Engineer: The target is Peptidase M23 domain-containing protein.

Target sequence: MTWSGLLLVITTLLPSGPADDAGGTTWRWPLRPAPEVLRPYDPPAHPWEPGHRGVDLAARPGQAVYAAGPGRVGYARDLAGRGVVTVIHGGLRTTYLPVRATVRPGRAVTAGTRIGVVEGALGHCGQVACLHWGLRRGLSYLDPLILVGRSPVRLLPWWDDEPERRVIHSPYTLYH

Starting minibinder: MRFSERIAKILAFALSAILQDFGVNDDTEFKSDDLVATLADMEEFSDEELQQLRDYFGPKDSYSARELKRIIREAKSQ

Predicted complex (target, then binder):
């Protein structure tokens, strides 16, 4: 009688958000506290062109770096004198550089598992230490800020590849 | 040696990302084993494809960023 509708407010009738293929997974910033973004995602038009394939986060040398989500360490070694760590999260991968790894390839991790520390002095951000944080699916880079709810939606082409519709509501009017 | 279209695409993708995201200059050196390990992390390769990558990079101990830029150009034209 009285429930009407309004229900349902509650009904979050909105479509599922940008983290659909990562749904049900908790994602966290790779630094604590949540860092300032020094340089945003700015993907190249073609893979070989100039751009910014992740984000640069304010950091200090020696600052602890954490896996942003559950998965396994894929790569943890130096490349051209800079430490690189990757974490595989099913069909997604995150990348963290420059990081002196404290984990080995194959290590199972959760969101917040420590994977290393920020290396100092190597100048991705000039004379300011930073953490470059990347997200990709196969050969497509994505804005990693999607994972923590801070990305502009229009930069997310992977939304166009939704393999199945997500369920939402019934007369339910919920979000997520 | 010519690569398959798949390997050429991955080379162009991965080497471009490395060169641009690392802030290197043309004289920066990359060890061959580290290049192959990085490429193998970015995509699953068959044992035959991995052997092709090892055979391609293995003759030299390292590659300069300048040489990698040339490899990118060649991969794009395949």
């Amino acid at each position: 009688m009285t429930w009407s509708g309004l229900l349902l407010v509650i009904t979050t009738l909105l479509p599922s958000g940008p983290a659909d293929d990562a749904g049900g997974t908790t994602w966290r910033w790779p630094l604590r506290p949540a860092p300032e973004v020094l340089r945003p995602y700015d993907p190249p038009a073609h893979p070989w062109e100039p751009g910014h394939r992740g984000v640069d986060l304010a950091a200090r040398p020696g600052q602890a770096v954490y896996a942003a989500g559950p998965g396994r360490v894929g790569y943890a070694r130096d490349l051209a004198g800079r430490g690189v760590v990757t974490v595989i999260h099913g069909g997604l991968r995150t990348t963290y550089l420059p990081v002196r790894a404290t984990v080995r390839p194959g290590r199972a991790v959760t969101a917040g598992t420590r994977i290393g520390v920020v290396e100092g002095a190597l100048g991705h951000c000039g004379q300011v230490a930073c953490l470059h944080w990347g997200l990709r699916r196969g050969l497509s880079y994505l804005d990693p800020l999607i994972l923590v709810g801070r990305s502009p939606v229009r930069l997310l082409p992977w939304w166009d590849d939704e393999p199945e519709r997500r369920v939402i509501h019934s007369p339910y009017t919920l979000y997520h | 040696m010519r690569f398959s279209e798949r390997i050429a695409k991955i080379l162009a993708f991965a080497l471009s990302a490395i060169l641009q995201d690392f802030g290197v200059n043309d004289d920066t050196e990359f060890k061959s084993d580290d290049l192959v390990a990085t490429l193998a992390d970015m995509e699953e390769f068959s044992d035959e494809e991995l052997q092709q990558l090892r055979d391609y990079f293995g003759p030299k101990d390292s590659y300069s960023a300048r040489e990698l830029k040339r490899i990118i150009r060649e991969a794009k034209s395949q």

Analyst: Every structure and change in binding discussed here is a computed prediction, with no measurement behind it.

Engineer: What does D34Y do in the first trial?

Analyst: It is predicted to bind far more weakly, so the starting design remains the current lead. Binder Asp34 forms a salt bridge with target Arg77, which neutral tyrosine cannot replace. That loss may matter, but the mutant cannot be placed reliably on the target.

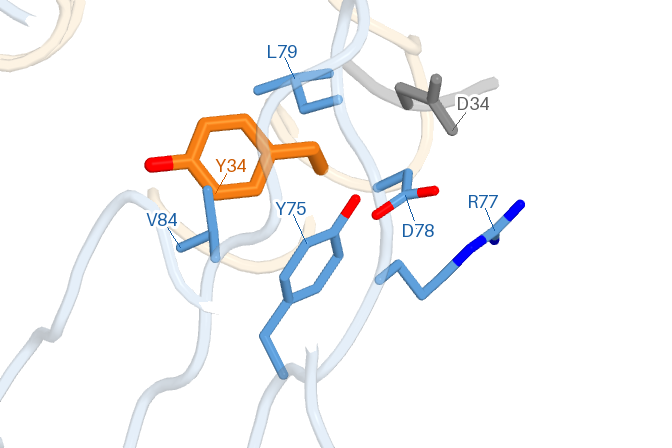
D34Y, with the old side chain gray, the new one orange, and target Tyr75, Arg77, Asp78 and Leu79 blue. In every panel, a dashed line is a polar contact in that particular model; the text goes by what most predictions agree on, which may be fewer bonds.

Engineer: And K76N?

Analyst: Predicted affinity hardly moves, and the mutation is dropped. Asparagine rests against target Trp48 as lysine does, suggesting that this contact needs no positive charge.

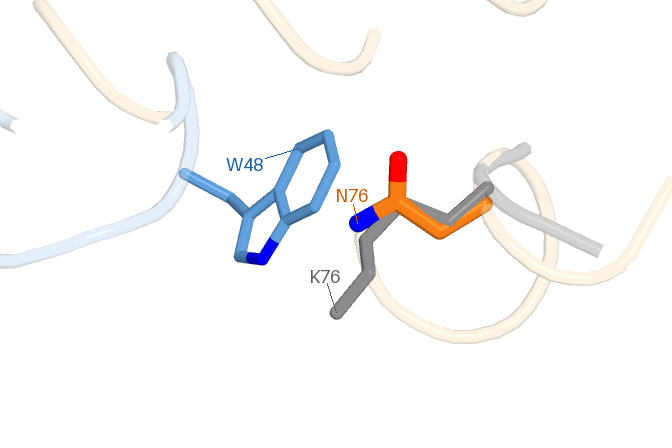
K76N beside target Trp48.

Engineer: What about A17Y+F22M+E29W?

Analyst: Together they are expected to neither help nor hurt, so none is kept. Binder Tyr17 retains alanine's contact with target Tyr141 and also reaches Arg53 and Leu97. Binder Met22 loses target Val84, while position 29 still only grazes target Ala80. Gains and losses may cancel.

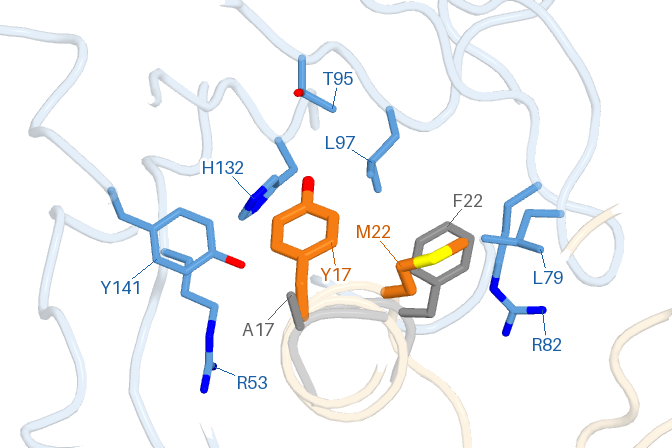
F22M and A17Y among target Arg53, Leu79, Arg82, Leu97 and Tyr141.

Engineer: How does M42F fare?

Analyst: It is predicted to bind more tightly and becomes the current lead. Like methionine, phenylalanine lies against target Arg136 and makes a backbone hydrogen bond to it. Binder Asp41 gains such a bond too. A flat aromatic ring may suit the arginine better than a flexible chain does.

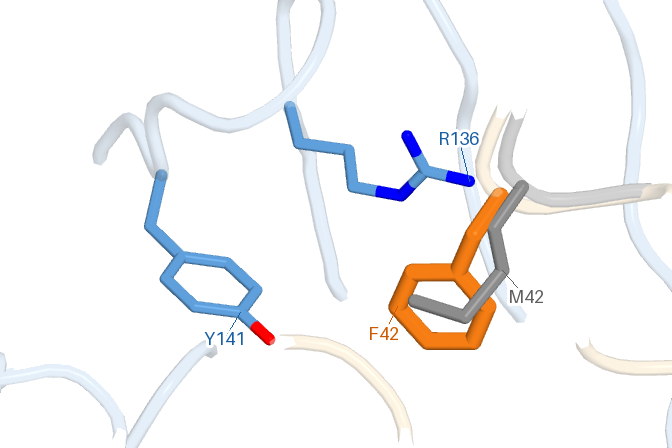
M42F near target Arg136 and Tyr141.

Engineer: What happens with F22L on top of that?

Analyst: The mutation is expected to enhance affinity and is carried forward. Leucine keeps phenylalanine's packing against target Leu79, Arg82 and Leu97 and the backbone hydrogen bond to Arg82, but loses Val84. It may fit more comfortably, though the contacts alone don't explain the gain.

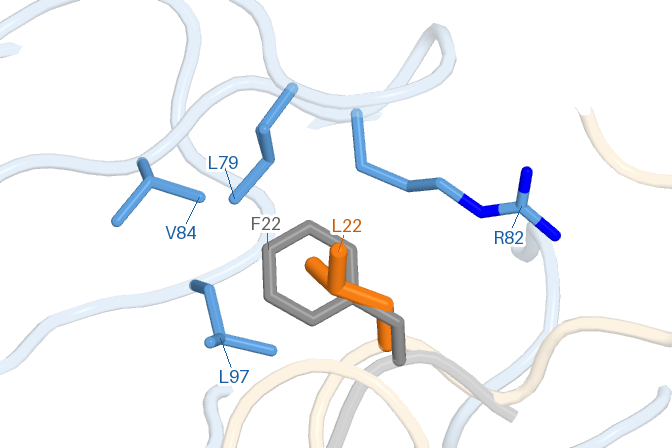
F22L among target Leu79, Arg82, Val84 and Leu97.

Engineer: And E29I+D34N+F42W?

Analyst: This set is predicted to destabilize the complex greatly and is discarded. Binder Asn34 trades the salt bridge with target Arg77 for hydrogen bonds to that residue and the Asp78 backbone. Binder Trp42 stays on target Arg136 and adds a backbone hydrogen bond to Arg93, but neighboring binder Asp41 loses its packing on target Thr86 and its bond to Arg136. Position 29 remains peripheral. Either the lost charge or the bulkier ring could be responsible.

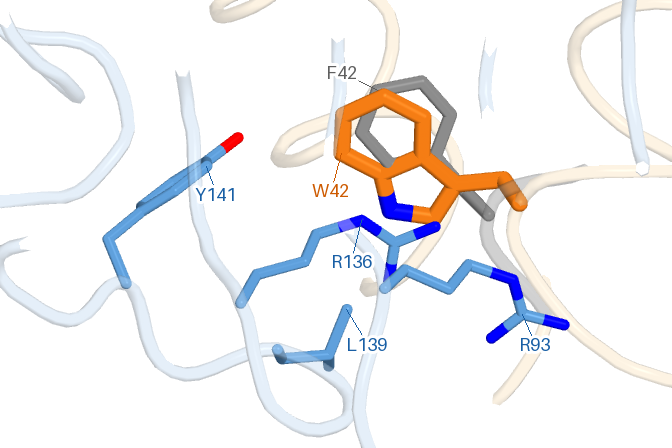
F42W near target Arg93, Arg136, Leu139 and Tyr141.

Engineer: What does D21N do?

Analyst: Binding is predicted to stay about the same, so the current lead stands. Asparagine preserves the backbone hydrogen bond to target His124 and the packing against His132, so the charge seems dispensable. Binder Gln20 loses hydrogen bonds to target Glu49 and Arg53 without an evident net cost.

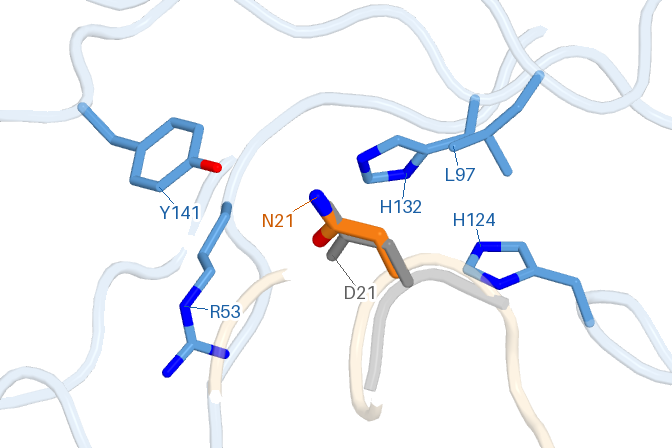
D21N beside target Arg53, His124 and His132.

Engineer: How about G23S+F42D+K76Y?

Analyst: The combination is expected to hurt and is left behind. Binder Ser23 hydrogen-bonds to target His124, replacing glycine's backbone bond to Arg82, and binder Tyr76 still meets target Trp48. Binder Asp42 exchanges aromatic packing for a salt bridge with target Arg136. Burying charge is costly, so packing may serve better there, but this trial cannot separate the mutations.

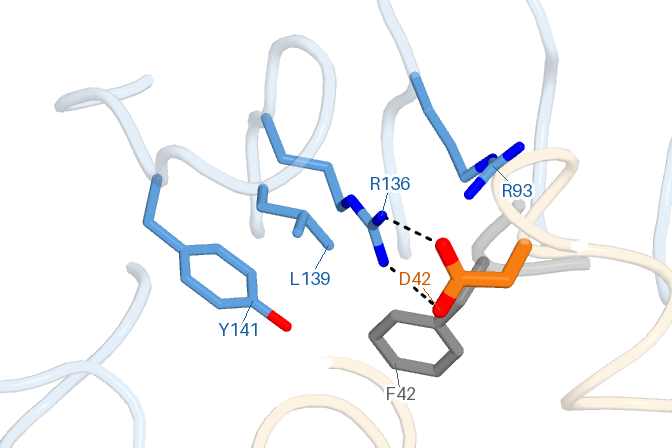
F42D near target Arg93 and Arg136.

Engineer: And L22A+V24E+D41V?

Analyst: These are expected to reduce affinity sharply, and none is retained. No dependable bound structure emerges, so only the old contacts offer clues. Alanine probably cannot fill leucine's place among target Leu79, Arg82 and Leu97, and valine cannot reproduce binder Asp41's side-chain hydrogen bond to target Thr86. Binder Val24 only brushes target Arg82. Each mutation's share is unknown.

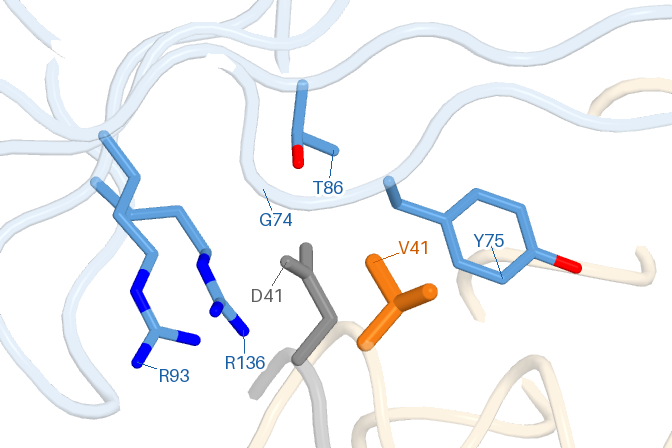
D41V among target Gly74, Tyr75, Thr86, Arg93 and Arg136.

Engineer: What comes of D21W?

Analyst: It is predicted to bind more weakly, so aspartate stays. Tryptophan keeps the contacts with target His124 and His132 and adds Thr95 and Leu97. Meanwhile, binder Leu22 loses target Leu97, and binder Gly23 loses its backbone bond to target Arg82. Since asparagine is tolerated here, the likely problem is bulk displacing the neighbors.

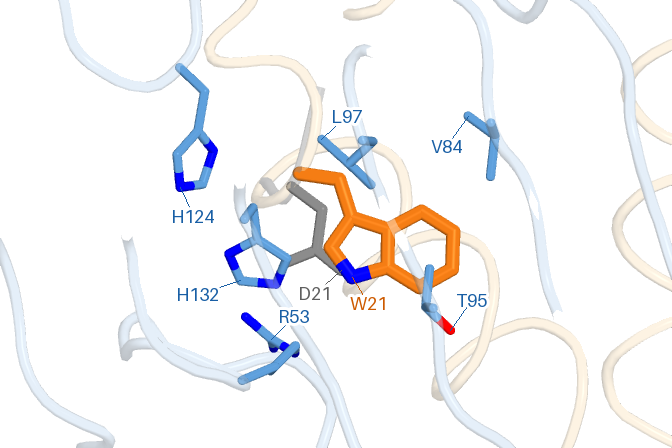
D21W among target Thr95, Leu97, His124 and His132.

Engineer: What about A12V+T38A+K76R?

Analyst: This set is predicted to stabilize the complex, and all three join the current lead. Binder Val12 packs against target Trp48, which alanine scarcely reaches, and binder Arg76 keeps lysine's contact with that ring. Binder Ala38 gives up threonine's hydrogen bond to target Tyr75 but still touches Tyr75 and Leu79. Nearby, binder Asp34 and Ala37 gain contacts with target Tyr75. Better coverage of the tryptophan or closer seating of the second helix could explain it, but neither is isolated.

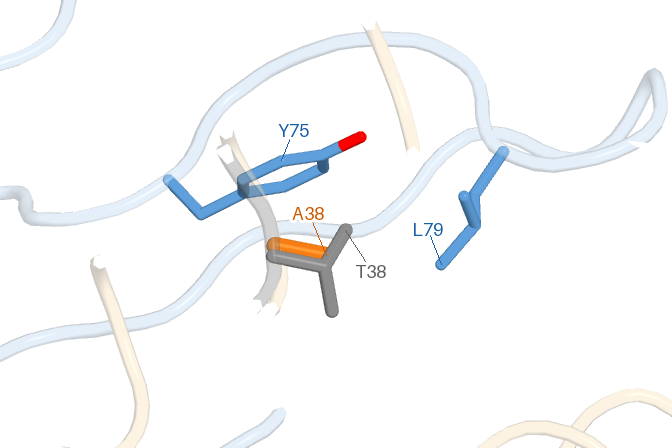
T38A beside target Tyr75 and Leu79.

Engineer: And R54K?

Analyst: No real change in affinity is expected, and arginine stays. Neither side chain makes lasting contact with the target from this spot on the third helix.

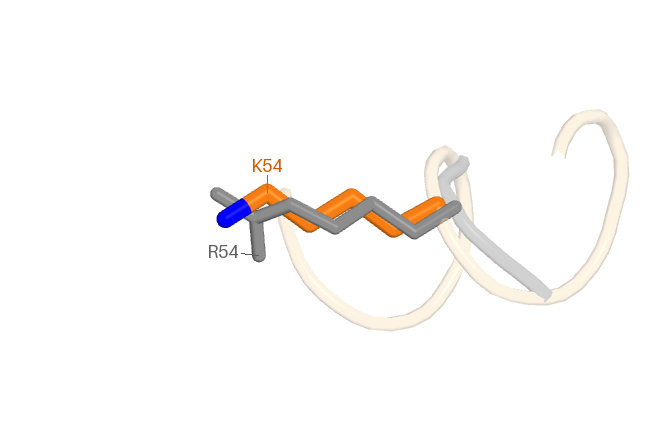
R54K, with no target residue near enough to show.

Engineer: How does F13H fare?

Analyst: It is predicted to bind about as tightly as the current lead and is not adopted. Histidine retains target Pro47 and Leu139 but loses Tyr141. New contacts from binder Val12 and Ser16 to target Pro47 may compensate.

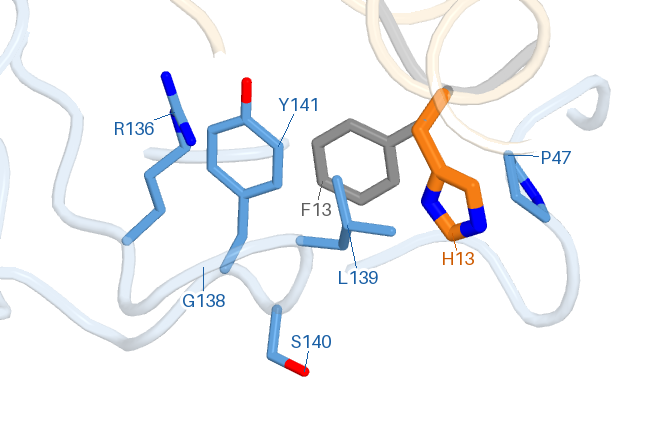
F13H near target Pro47, Leu139 and Tyr141.

Engineer: What happens with F13L+L22F+D41W?

Analyst: Weaker binding is predicted, so the current lead is unchanged. Binder Leu13 loses target Tyr141. Binder Phe22 regains target Val84 but reverses an earlier favorable mutation. Binder Trp41 reaches target Ile88 while giving up aspartate's hydrogen bonds to Tyr75, Thr86 and Arg136. Positions 22 and 41 are plausible causes, though their effects are entangled.

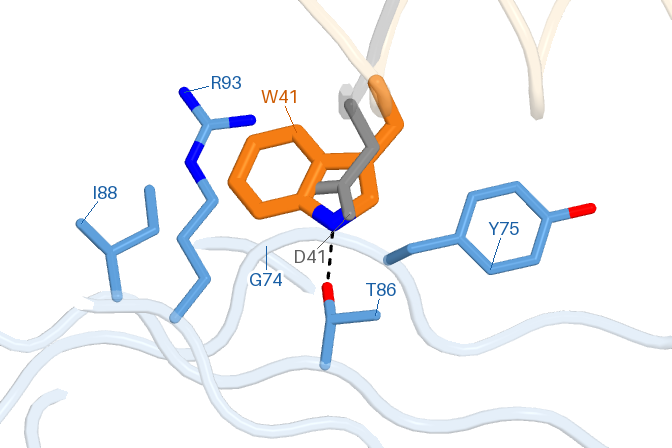
D41W among target Gly74, Tyr75, Thr86, Ile88 and Arg93.

Engineer: And A40V?

Analyst: Its expected effect is negligible, so alanine remains. Neither residue steadily touches the target. Binder Asp41 gains a salt bridge with target Arg93, with no apparent benefit.

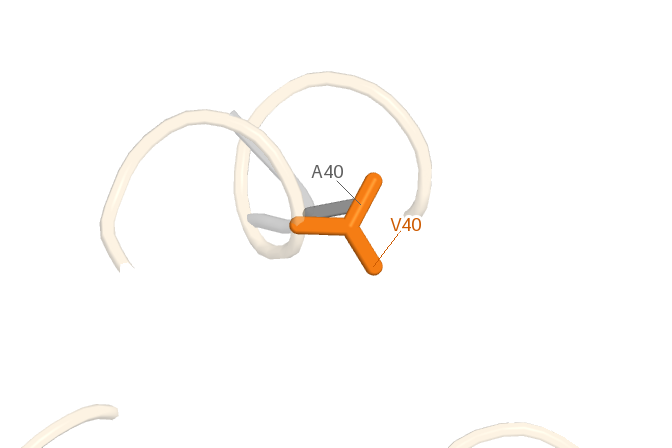
A40V, with no target residue close enough to draw.

Engineer: What does K9R do?

Analyst: The predicted stability of the complex is essentially unchanged, and lysine is kept. Lysine lies against target Leu139 while arginine only skims it, suggesting that this contact contributes little.

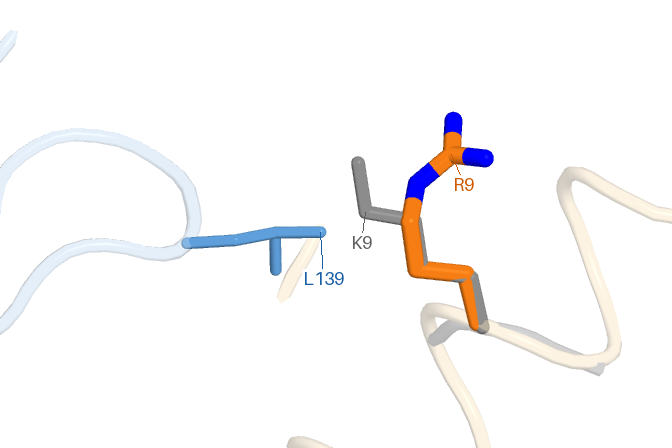
K9R beside target Leu139.

Engineer: Which design comes out best overall?

Analyst: The one carrying A12V+F22L+T38A+M42F+K76R. It is predicted to bind far more tightly than the starting design, and its interface is modelled with confidence.

Final sequence: MRFSERIAKILVFALSAILQDLGVNDDTEFKSDDLVAALADFEEFSDEELQQLRDYFGPKDSYSARELKRIIREARSQ

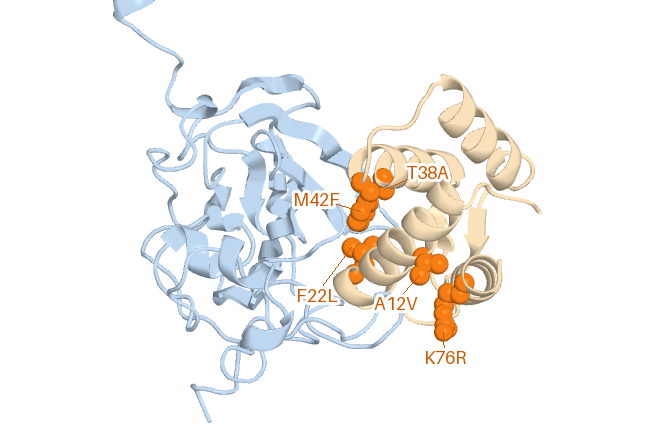
The final complex, with the target pale blue, the binder pale orange and side chains that differ from the start as orange spheres.

Engineer: What does this target want from a binder?

Analyst: The predictions favor well-fitted nonpolar packing alongside a few polar anchors, mostly from the binder's first two helices. They prefer leucine to phenylalanine at binder position 22, against target Leu79, Arg82 and Leu97, and phenylalanine to methionine at 42, against target Arg136. Binder Val12 and Arg76 on target Trp48, with a small alanine at 38 on target Tyr75, are favored as a group.

The likely polar anchors are binder Asp34, paired with target Arg77, and binder Asp41, hydrogen-bonded to target Tyr75 and Thr86. Every trial replacing either is predicted to weaken binding, though Asp41 never changes alone. Binder position 21 suits a compact aspartate or asparagine near target His124 and His132, while 13 accepts phenylalanine or histidine against target Pro47 and Leu139.

The predictions argue against tyrosine at 34 and tryptophan at 21 and, less certainly, against alanine at 22, hydrophobic replacements at 41, and aspartate or tryptophan at 42. They favor side chains that fit while leaving their neighbors' packing intact, since extra contacts alone do not ensure a gain.